User: The target is 50S ribosomal protein L30 from a Nitrososphaerota archaeon.

Target sequence: MALLVVRIRGTINVPYWALTTLKNLYLNKKFSATLVPETSNYLGMLRKINQWVAWSKADSDIVKTLIEKRGKKRAPKSTSKTKKDGENSGEFKGIDELVDVIINDKLKFSELRNFKPWFNLNSPKGGFKRNTKKQFSDGGILGNNKDLLEIVKKMV

Starting minibinder: GISVEELRRRFPGFDRQDLLTFRNMVYSAIEDGVSPEEIEREVREFARDVGLDPRRLLEVYRVIARQ

The two are predicted to dock like this:
């Protein structure tokens, strides 16, 4: 299942090695978000930046909402690219098909050619209800946070 | 679990932010059911990223994991 990742903390006092991982995940601004596959590689990357992001398994409803309300179309990069049979480059007949392939880790969100690989979210309506500098397990919101999807609904 | 302050006392010379990140990384991997062998690989990679001796960071990991 795909993971929703949200950058919670800003750039002050971020060590360079964490900035590198944040940039590779396109999480360059506070409240940037992205979708990544649930693989050992991506989970390892998230664990390295656990003090700056929150993540959770996504569901189809939040993915659809993010794409519809916050999706950013990518400018055409090249006309030399050709579509081939069986190539999943990010053109789909409807949003439900797109959501399905993303949520089931069949295609990475970052590999879609017609969308930028990040979302910019608002601060949450009503503010955060937990400490933004502590892990979820310690009463905060950072790291693997099962309540993240409810928070994000207030940020779109 | 073990506090970052206790880890700093037992393992002087580590930056507090690095230890906090590392402890949380280890706890998250354990919670996810990552095998000890794979956690040790993550520990070695983290040590390289922050410029630390991986053998020293493995000792910190073993202390965290016993708690």
């Amino acid at each position: 299942m795909a993971l929703l990742v949200v950058r919670i903390r800003g750039t002050i006092n971020v060590p360079y090695w964490a900035l590198t991982t944040l940039k590779n995940l396109y999480l360059n601004k506070k409240f940037s978000a992205t979708l990544v596959p649930e693989t050992s590689n991506y989970l390892g990357m998230l664990r390295k930046i656990n003090q700056w992001v929150a993540w959770s398994k996504a569901d189809s409803d939040i993915v659809k909402t993010l794409i519809e309300k916050r999706g950013k179309k990518r400018a055409p990069k090249s006309t030399s690219k050709t579509k081939k049979d069986g190539e999943n480059s990010g053109e789909f007949k409807g949003i439900d098909e797109l959501v399905d392939v993303i949520i089931n880790d069949k295609l990475k969100f970052s590999e879609l050619r017609n969308f930028k690989p990040w979302f910019n979210l608002n601060s949450p309506k009503g503010g955060f209800k937990r400490n933004t500098k502590k892990q979820f397990s310690d009463g905060g919101i950072l790291g693997n946070n099962k309540d993240l999807l409810e928070i994000v609904k207030k940020m779109v | 679990g073990i506090s970052v302050e206790e880890l700093r006392r037992r393992f002087p010379g580590f930056d507090r932010q690095d230890l906090l990140t590392f402890r949380n990384m280890v706890y998250s991997a354990i919670e996810d059911g990552v095998s000890p062998e794979e956690i040790e690989r993550e520990v070695r990679e983290f040590a390289r990223d922050v410029g630390l001796d991986p053998r020293r960071l493995l000792e910190v990991y073993r202390v965290i994991a016993r708690q």

All structures and binding effects here are computed estimates, untested by experiment.

The first candidate is Q17S/N24K/A29D/D49K. Binder Q17 touches target P15, Q51 and W52, N24 touches Q135, A29 touches R47, and D49 pairs with K48. Does predicted binding go down?

Model: Yes, it is predicted to fall sharply, and no reliable bound arrangement emerges. D49K puts a positive charge by target K48, which may repel it, though any of the mutations could contribute.

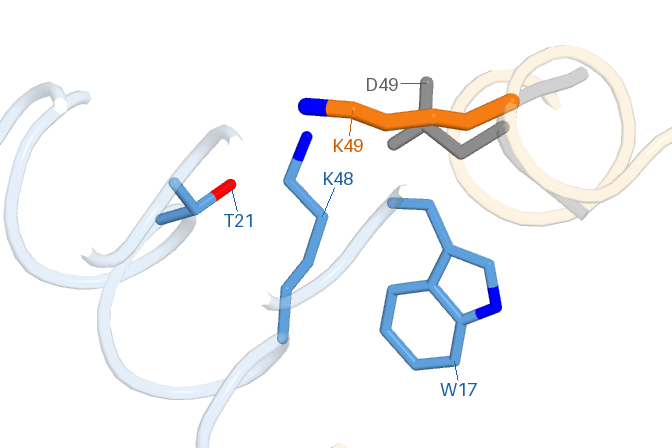
D49K laid onto the earlier pose near target W17, T21 and K48, with the old side chain gray, the new one orange and target residues blue. Here and below, any dashes link polar atoms that lie close in one sampled model; the text follows the consensus of the predictions, so the two can differ.

User: Binder L20 rests against target Q51, and F46 against W17 and K48. What would you expect from L20Q/F46E?

Model: Expect much weaker binding, with no dependable placement. Trading an aromatic ring for a carboxylate plausibly removes nonpolar cover from target W17, but L20Q may also matter.

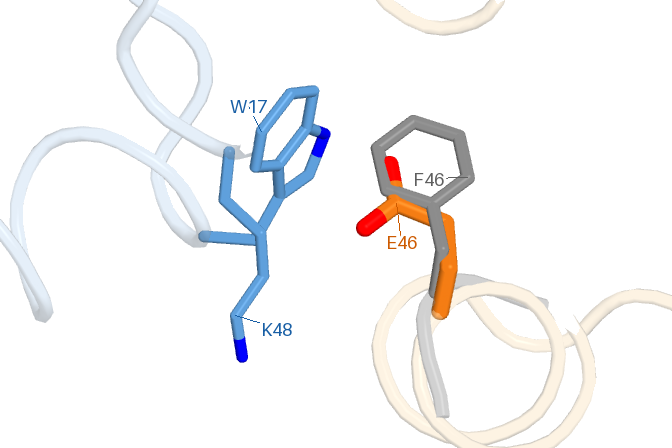
F46E laid onto the earlier pose near target W17 and K48.

User: Is the target predicted to be bound less tightly after Q17H/L20D/M25F/P54V? Binder Q17 and L20 meet the patch around target Q51, M25 meets R47, and P54 has no lasting contact.

Model: Yes, far less tightly in the prediction, and the binder's position is uncertain. Reshaping several contacts on helix 2 may spoil its fit.

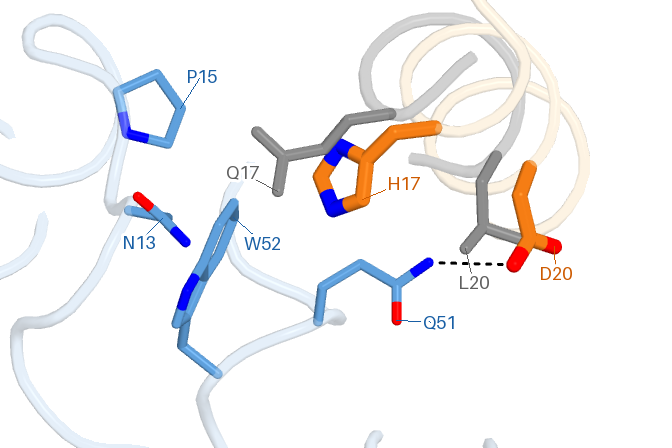
Q17H and L20D with target N13, P15, Q51 and W52.

User: Binder V43, in helix 3, makes no stable target contact. Is V43A predicted to bind more tightly than the baseline?

Model: Yes, it is predicted to, and it becomes the baseline. A43 also stays off the target, and binder T21 loses contact with target W17, so the contacts don't explain the gain. A smaller side chain might let the binder's helices settle differently.

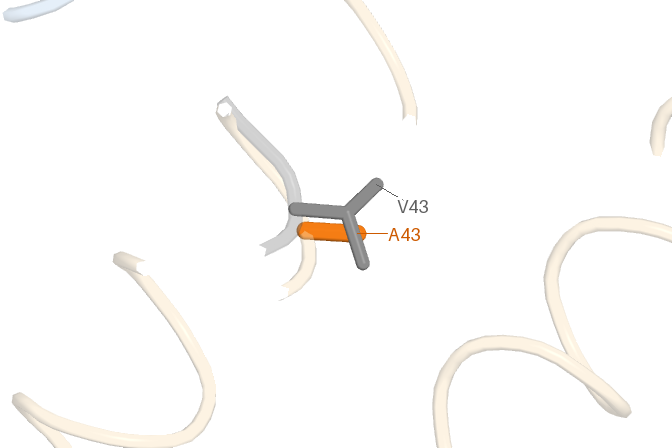
V43A, with no target residue close enough to draw.

User: Binder R23 forms a salt bridge with target D138, and E42 with R47. After R23L/E42D, does modeled binding drop?

Model: Yes, predicted binding drops steeply. Both bridges disappear. Leucine has no charge to offer, and aspartate, one carbon shorter than glutamate, probably cannot reach.

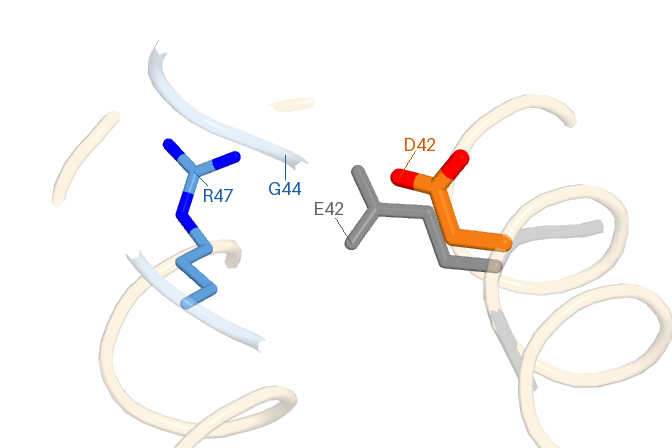
E42D with target G44 and R47.

User: What would you expect from L20M/D32Q/V34Q/F46Y? Binder L20 touches target Q51, D32 pairs with R47, V34 grazes R47, and F46 lies against W17.

Model: Expect a large loss, with no convincing complex. Removing the charge opposite target R47 is one possible cause among these mutations.

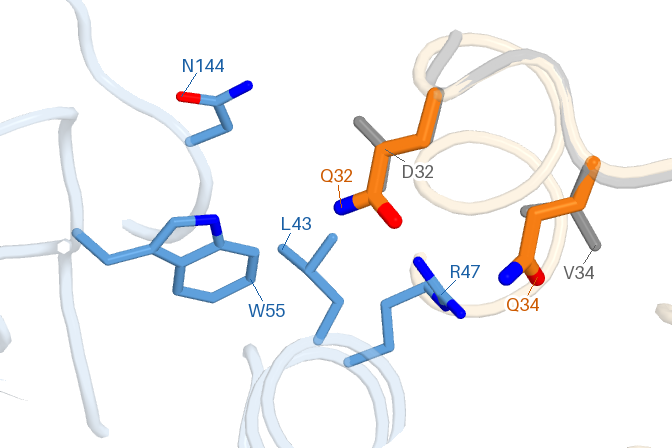
D32Q and V34Q laid onto the earlier pose near target L43, R47, W55 and N144.

User: Binder D18 only brushes target W17, and L20 sits against Q51. Is the target expected to be bound less tightly after D18Y/L20E?

Model: No, more tightly by prediction, and both mutations join V43A in the baseline. Binder Y18 packs against target W17, T21 regains contact with that ring, and E20 still meets Q51. Tyrosine plausibly suits tryptophan's flat face, and glutamate a polar neighbor, but their effects aren't separated.

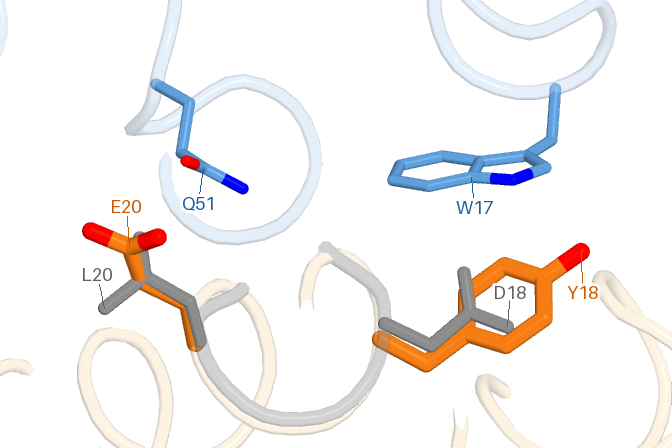
L20E and D18Y with target W17 and Q51.

User: Binder T21 touches target W17 and hydrogen-bonds to Q51, with a backbone bond to N50. Is T21V predicted to bind more tightly than the baseline?

Model: No, modeled binding is much weaker. Valine keeps the W17 contact and the backbone bond but, lacking a hydroxyl, can only lean on Q51. Binder Q17 also loses its hold on target Q51 and W52, and N24 on N50. In this pose the hydroxyl seems to organize its neighbors.

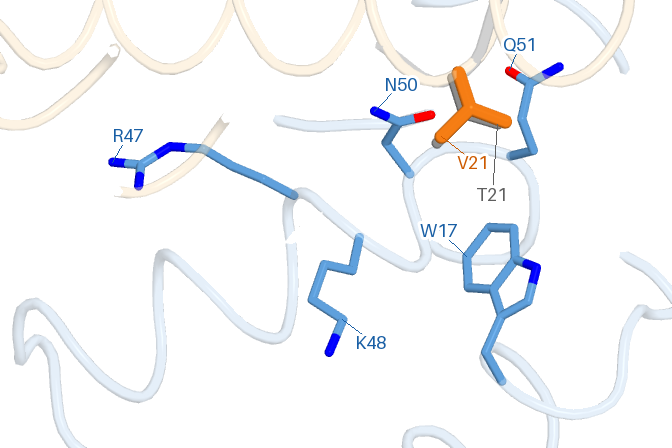
T21V with target W17, R47, K48, N50 and Q51.

User: Binder E20 touches target Q51, and E31 grazes N144. Does computed binding go down after E20Q/E31D?

Model: Yes, the predicted fall is large. Q20 still meets Q51 and D31 loses only a marginal contact, which hardly explains it. The missing charge at binder position 20 might matter.

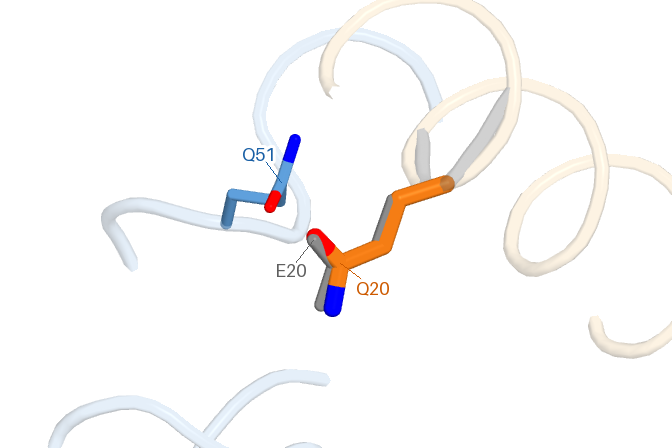
E20Q with target Q51.

User: What would you expect from Q17F/T21I/R23S/E31Y? Binder Q17 touches target P15 and W52, both Q17 and T21 hydrogen-bond to Q51, R23 pairs with D138, and E31 grazes N144.

Model: Expect weaker binding. F17 and I21 preserve the packing, but the hydrogen bonds to Q51 and the bridge to D138 vanish. Binder E20 and N24 also slip off target Q51 and N50. Nonpolar bulk apparently fails to replace these polar links.

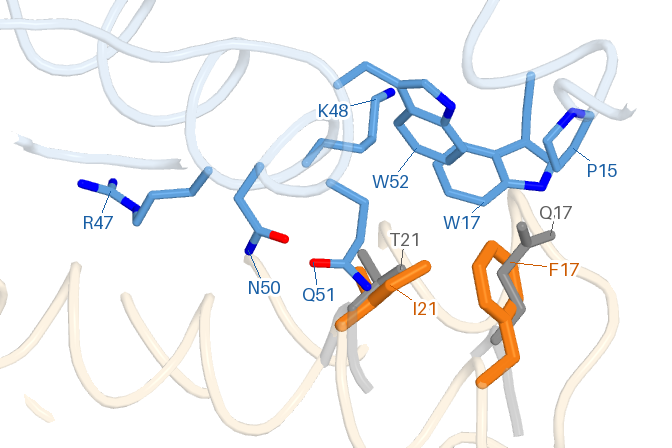
T21I and Q17F with target P15, W17, N50, Q51 and W52.

User: Is the target predicted to be bound less tightly after Y18W/V34T/E42D/D49E? Binder Y18 lies against target W17, V34 brushes R47, and E42 and D49 pair with R47 and K48 respectively.

Model: Yes, much less tightly in the model. E49 keeps its bridge and binder Q17 gains a hydrogen bond to the target N13 backbone, but W18 only skims W17 and D42 loses R47. The shorter acid again seems unable to reach.

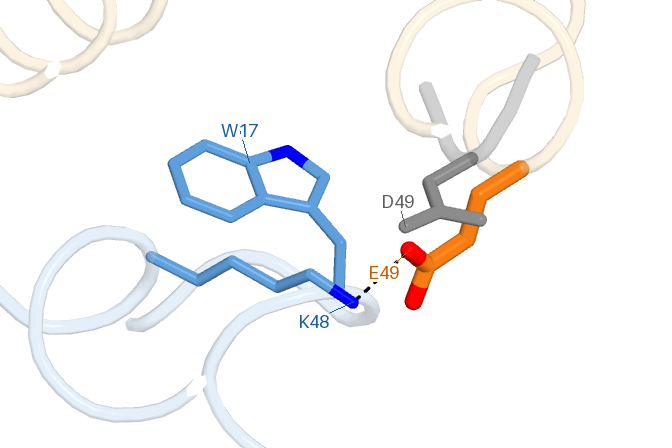
D49E with target W17 and K48.

User: Binder Y18 meets target W17, E20 meets Q51, R23 pairs with D138, and E31 grazes N144. Is Y18N/E20T/R23E/E31Y expected to bind more tightly than the baseline?

Model: No, predicted binding is far weaker. T20 and Y31 keep similar contacts, but N18 scarcely reaches W17 and E23 leaves D138. A lost ring and an acid facing another acid are likely contributors.

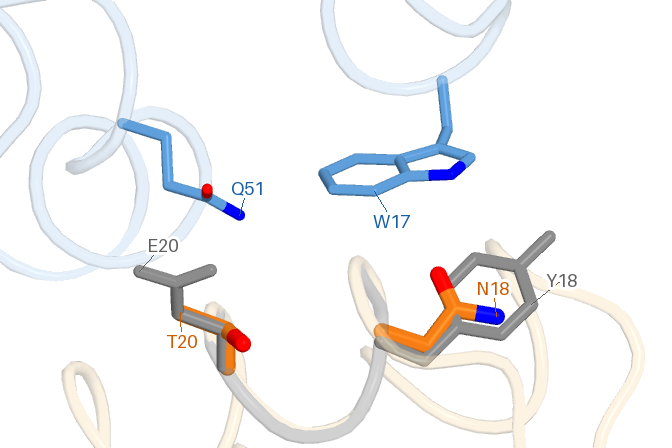
E20T and Y18N with target W17 and Q51.

User: Binder M25 lies against target R47 and K48. After M25Y, does predicted binding decline?

Model: Yes, the computed decline is large. Tyrosine touches the same residues, while binder N24 loses target N50. The contacts say little more, though a rigid ring may fit this pose less easily than flexible methionine.

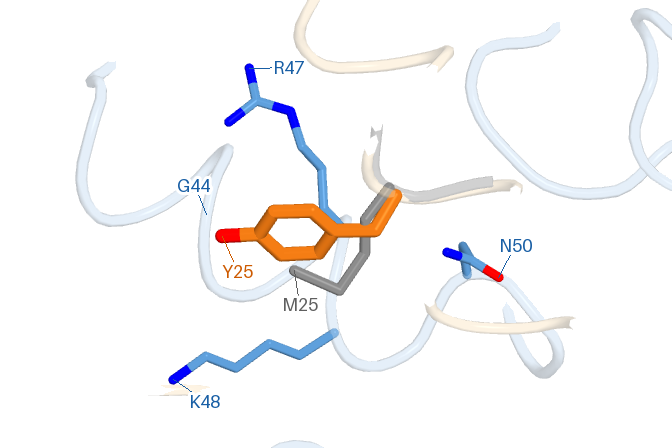
M25Y with target G44, R47, K48 and N50.

User: What would you expect from A29M/D32H/E42R/F46R? Binder A29 touches target R47, D32 and E42 pair with it, and F46 covers W17 and K48.

Model: Expect far weaker binding, with no trustworthy pose. Removing acids and adding arginines opposite target R47 and K48 probably turns attraction into repulsion.

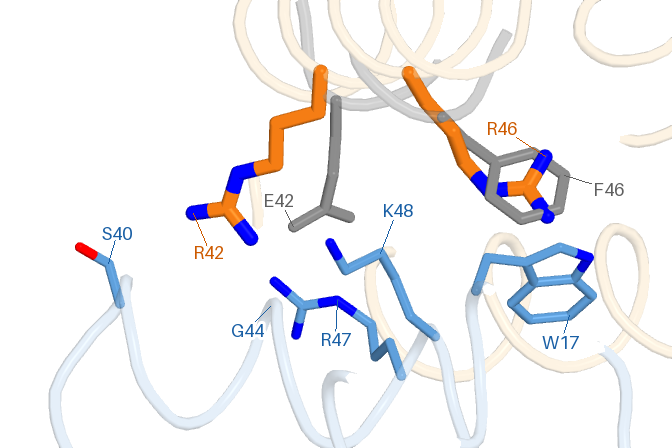
F46R and E42R laid onto the earlier pose near target W17, R47 and K48.

User: Is the target expected to be bound less tightly after E20R/E31P/D49T/V50T? Binder E20 touches target Q51, E31 grazes N144, D49 pairs with K48, and V50 touches W17.

Model: Yes, far less tightly by prediction, and the binder finds no clear placement. Proline may distort helix 2, and threonine cannot form the K48 bridge, but the causes are entangled.

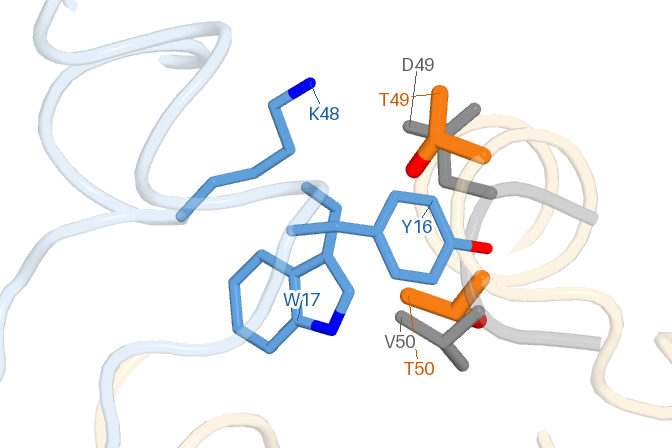
D49T and V50T with target Y16, W17 and K48.

User: Binder N24 touches target N50 and Q135, and V50 touches W17. Is N24F/V50L predicted to bind more tightly than the baseline?

Model: No, expected binding is much weaker. F24 meets Q135 and D138 but leaves N50. L50 keeps W17, while binder Y18 and E20 lose their target contacts. The larger side chains may nudge helix 2 out of place.

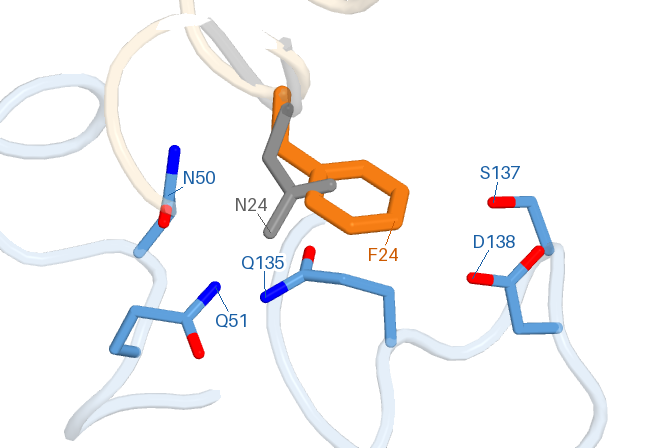
N24F with target N50, Q51, Q135 and D138.

User: Binder T21 touches target W17 and hydrogen-bonds to N50 and Q51, M25 meets R47 and K48, and I30 and G51 have no lasting contacts. Does modeled binding go down after T21V/M25Y/I30L/G51K?

Model: No, predicted binding goes up instead, making this the baseline. The binder shifts: V21 packs against target W17, Q51 and W52, and Y25 reaches W17 as well as R47 and K48. Binder Q17 lets go, while N24 hydrogen-bonds to target N50 and Q51, and V34 settles against R47.

T21V and M25Y each hurt alone, so the new pose may be what accommodates them, with N24 taking over threonine's polar role. Binder L30 and K51 stay off the target but could contribute indirectly.

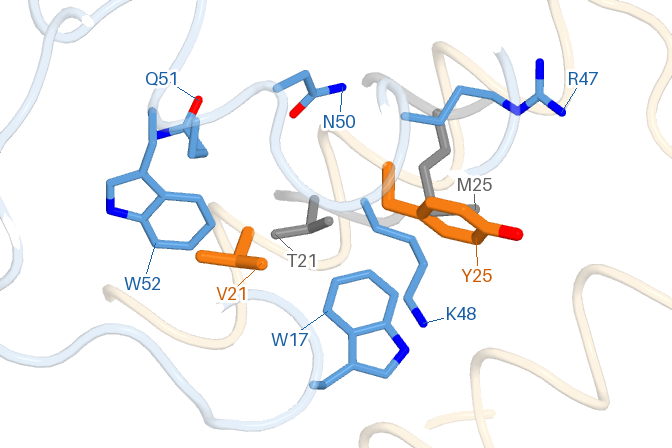
T21V and M25Y with target W17, R47, K48, N50, Q51 and W52.

User: Binder D15 sits in a loop without a stable target contact. What would you expect from D15P?

Model: Expect roughly unchanged binding, so the baseline stands. Proline makes no lasting contact either, and the loop seems to tolerate it.

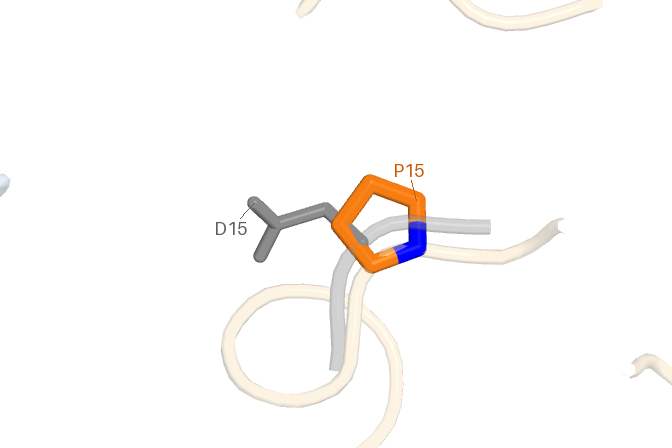
D15P, with no target residue close enough to draw.

User: Which design is best overall, and what does this target want?

Model: The best carries D18Y/L20E/T21V/M25Y/I30L/V43A/G51K. It is predicted to bind far better than the start, with a confidently modeled interface.

Final sequence: GISVEELRRRFPGFDRQYLEVFRNYVYSALEDGVSPEEIEREAREFARDVKLDPRRLLEVYRVIARQ

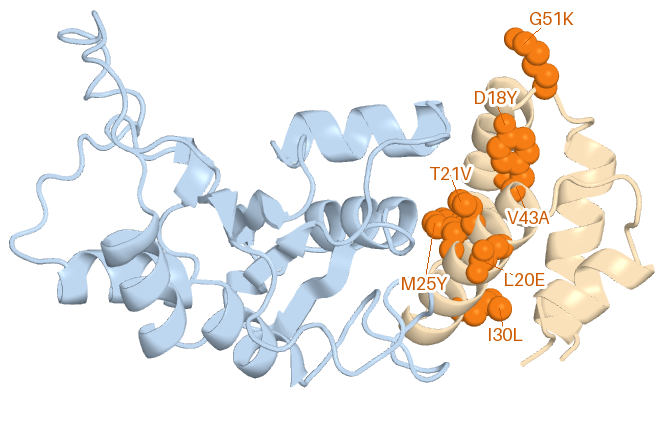
The final complex, with the target pale blue, the binder pale orange and side chains that differ from the start as orange spheres.

The predictions favor nonpolar and aromatic cover for target W17, supplied by binder V21, Y25 and F46, with the first two succeeding only together and alongside I30L/G51K. Target Q51 favors a hydrogen-bond partner, here binder N24, with E20 packed next to it.

Around the edges, the predictions favor complementary charges: binder R23 opposite target D138, D32 opposite R47, and the long acid E42, which now pairs with K48 and hydrogen-bonds to W17. Binder S28 and V34 flank target R47, and D49 now hydrogen-bonds to the backbone of Y16 and W17. Away from the interface, alanine is favored over valine at binder position 43.

They argue against positive charges facing target R47 and K48, replacing binder R23, shortening E42, or removing a hydrogen bond to target Q51 without a substitute, though most of these lessons come from combined mutations.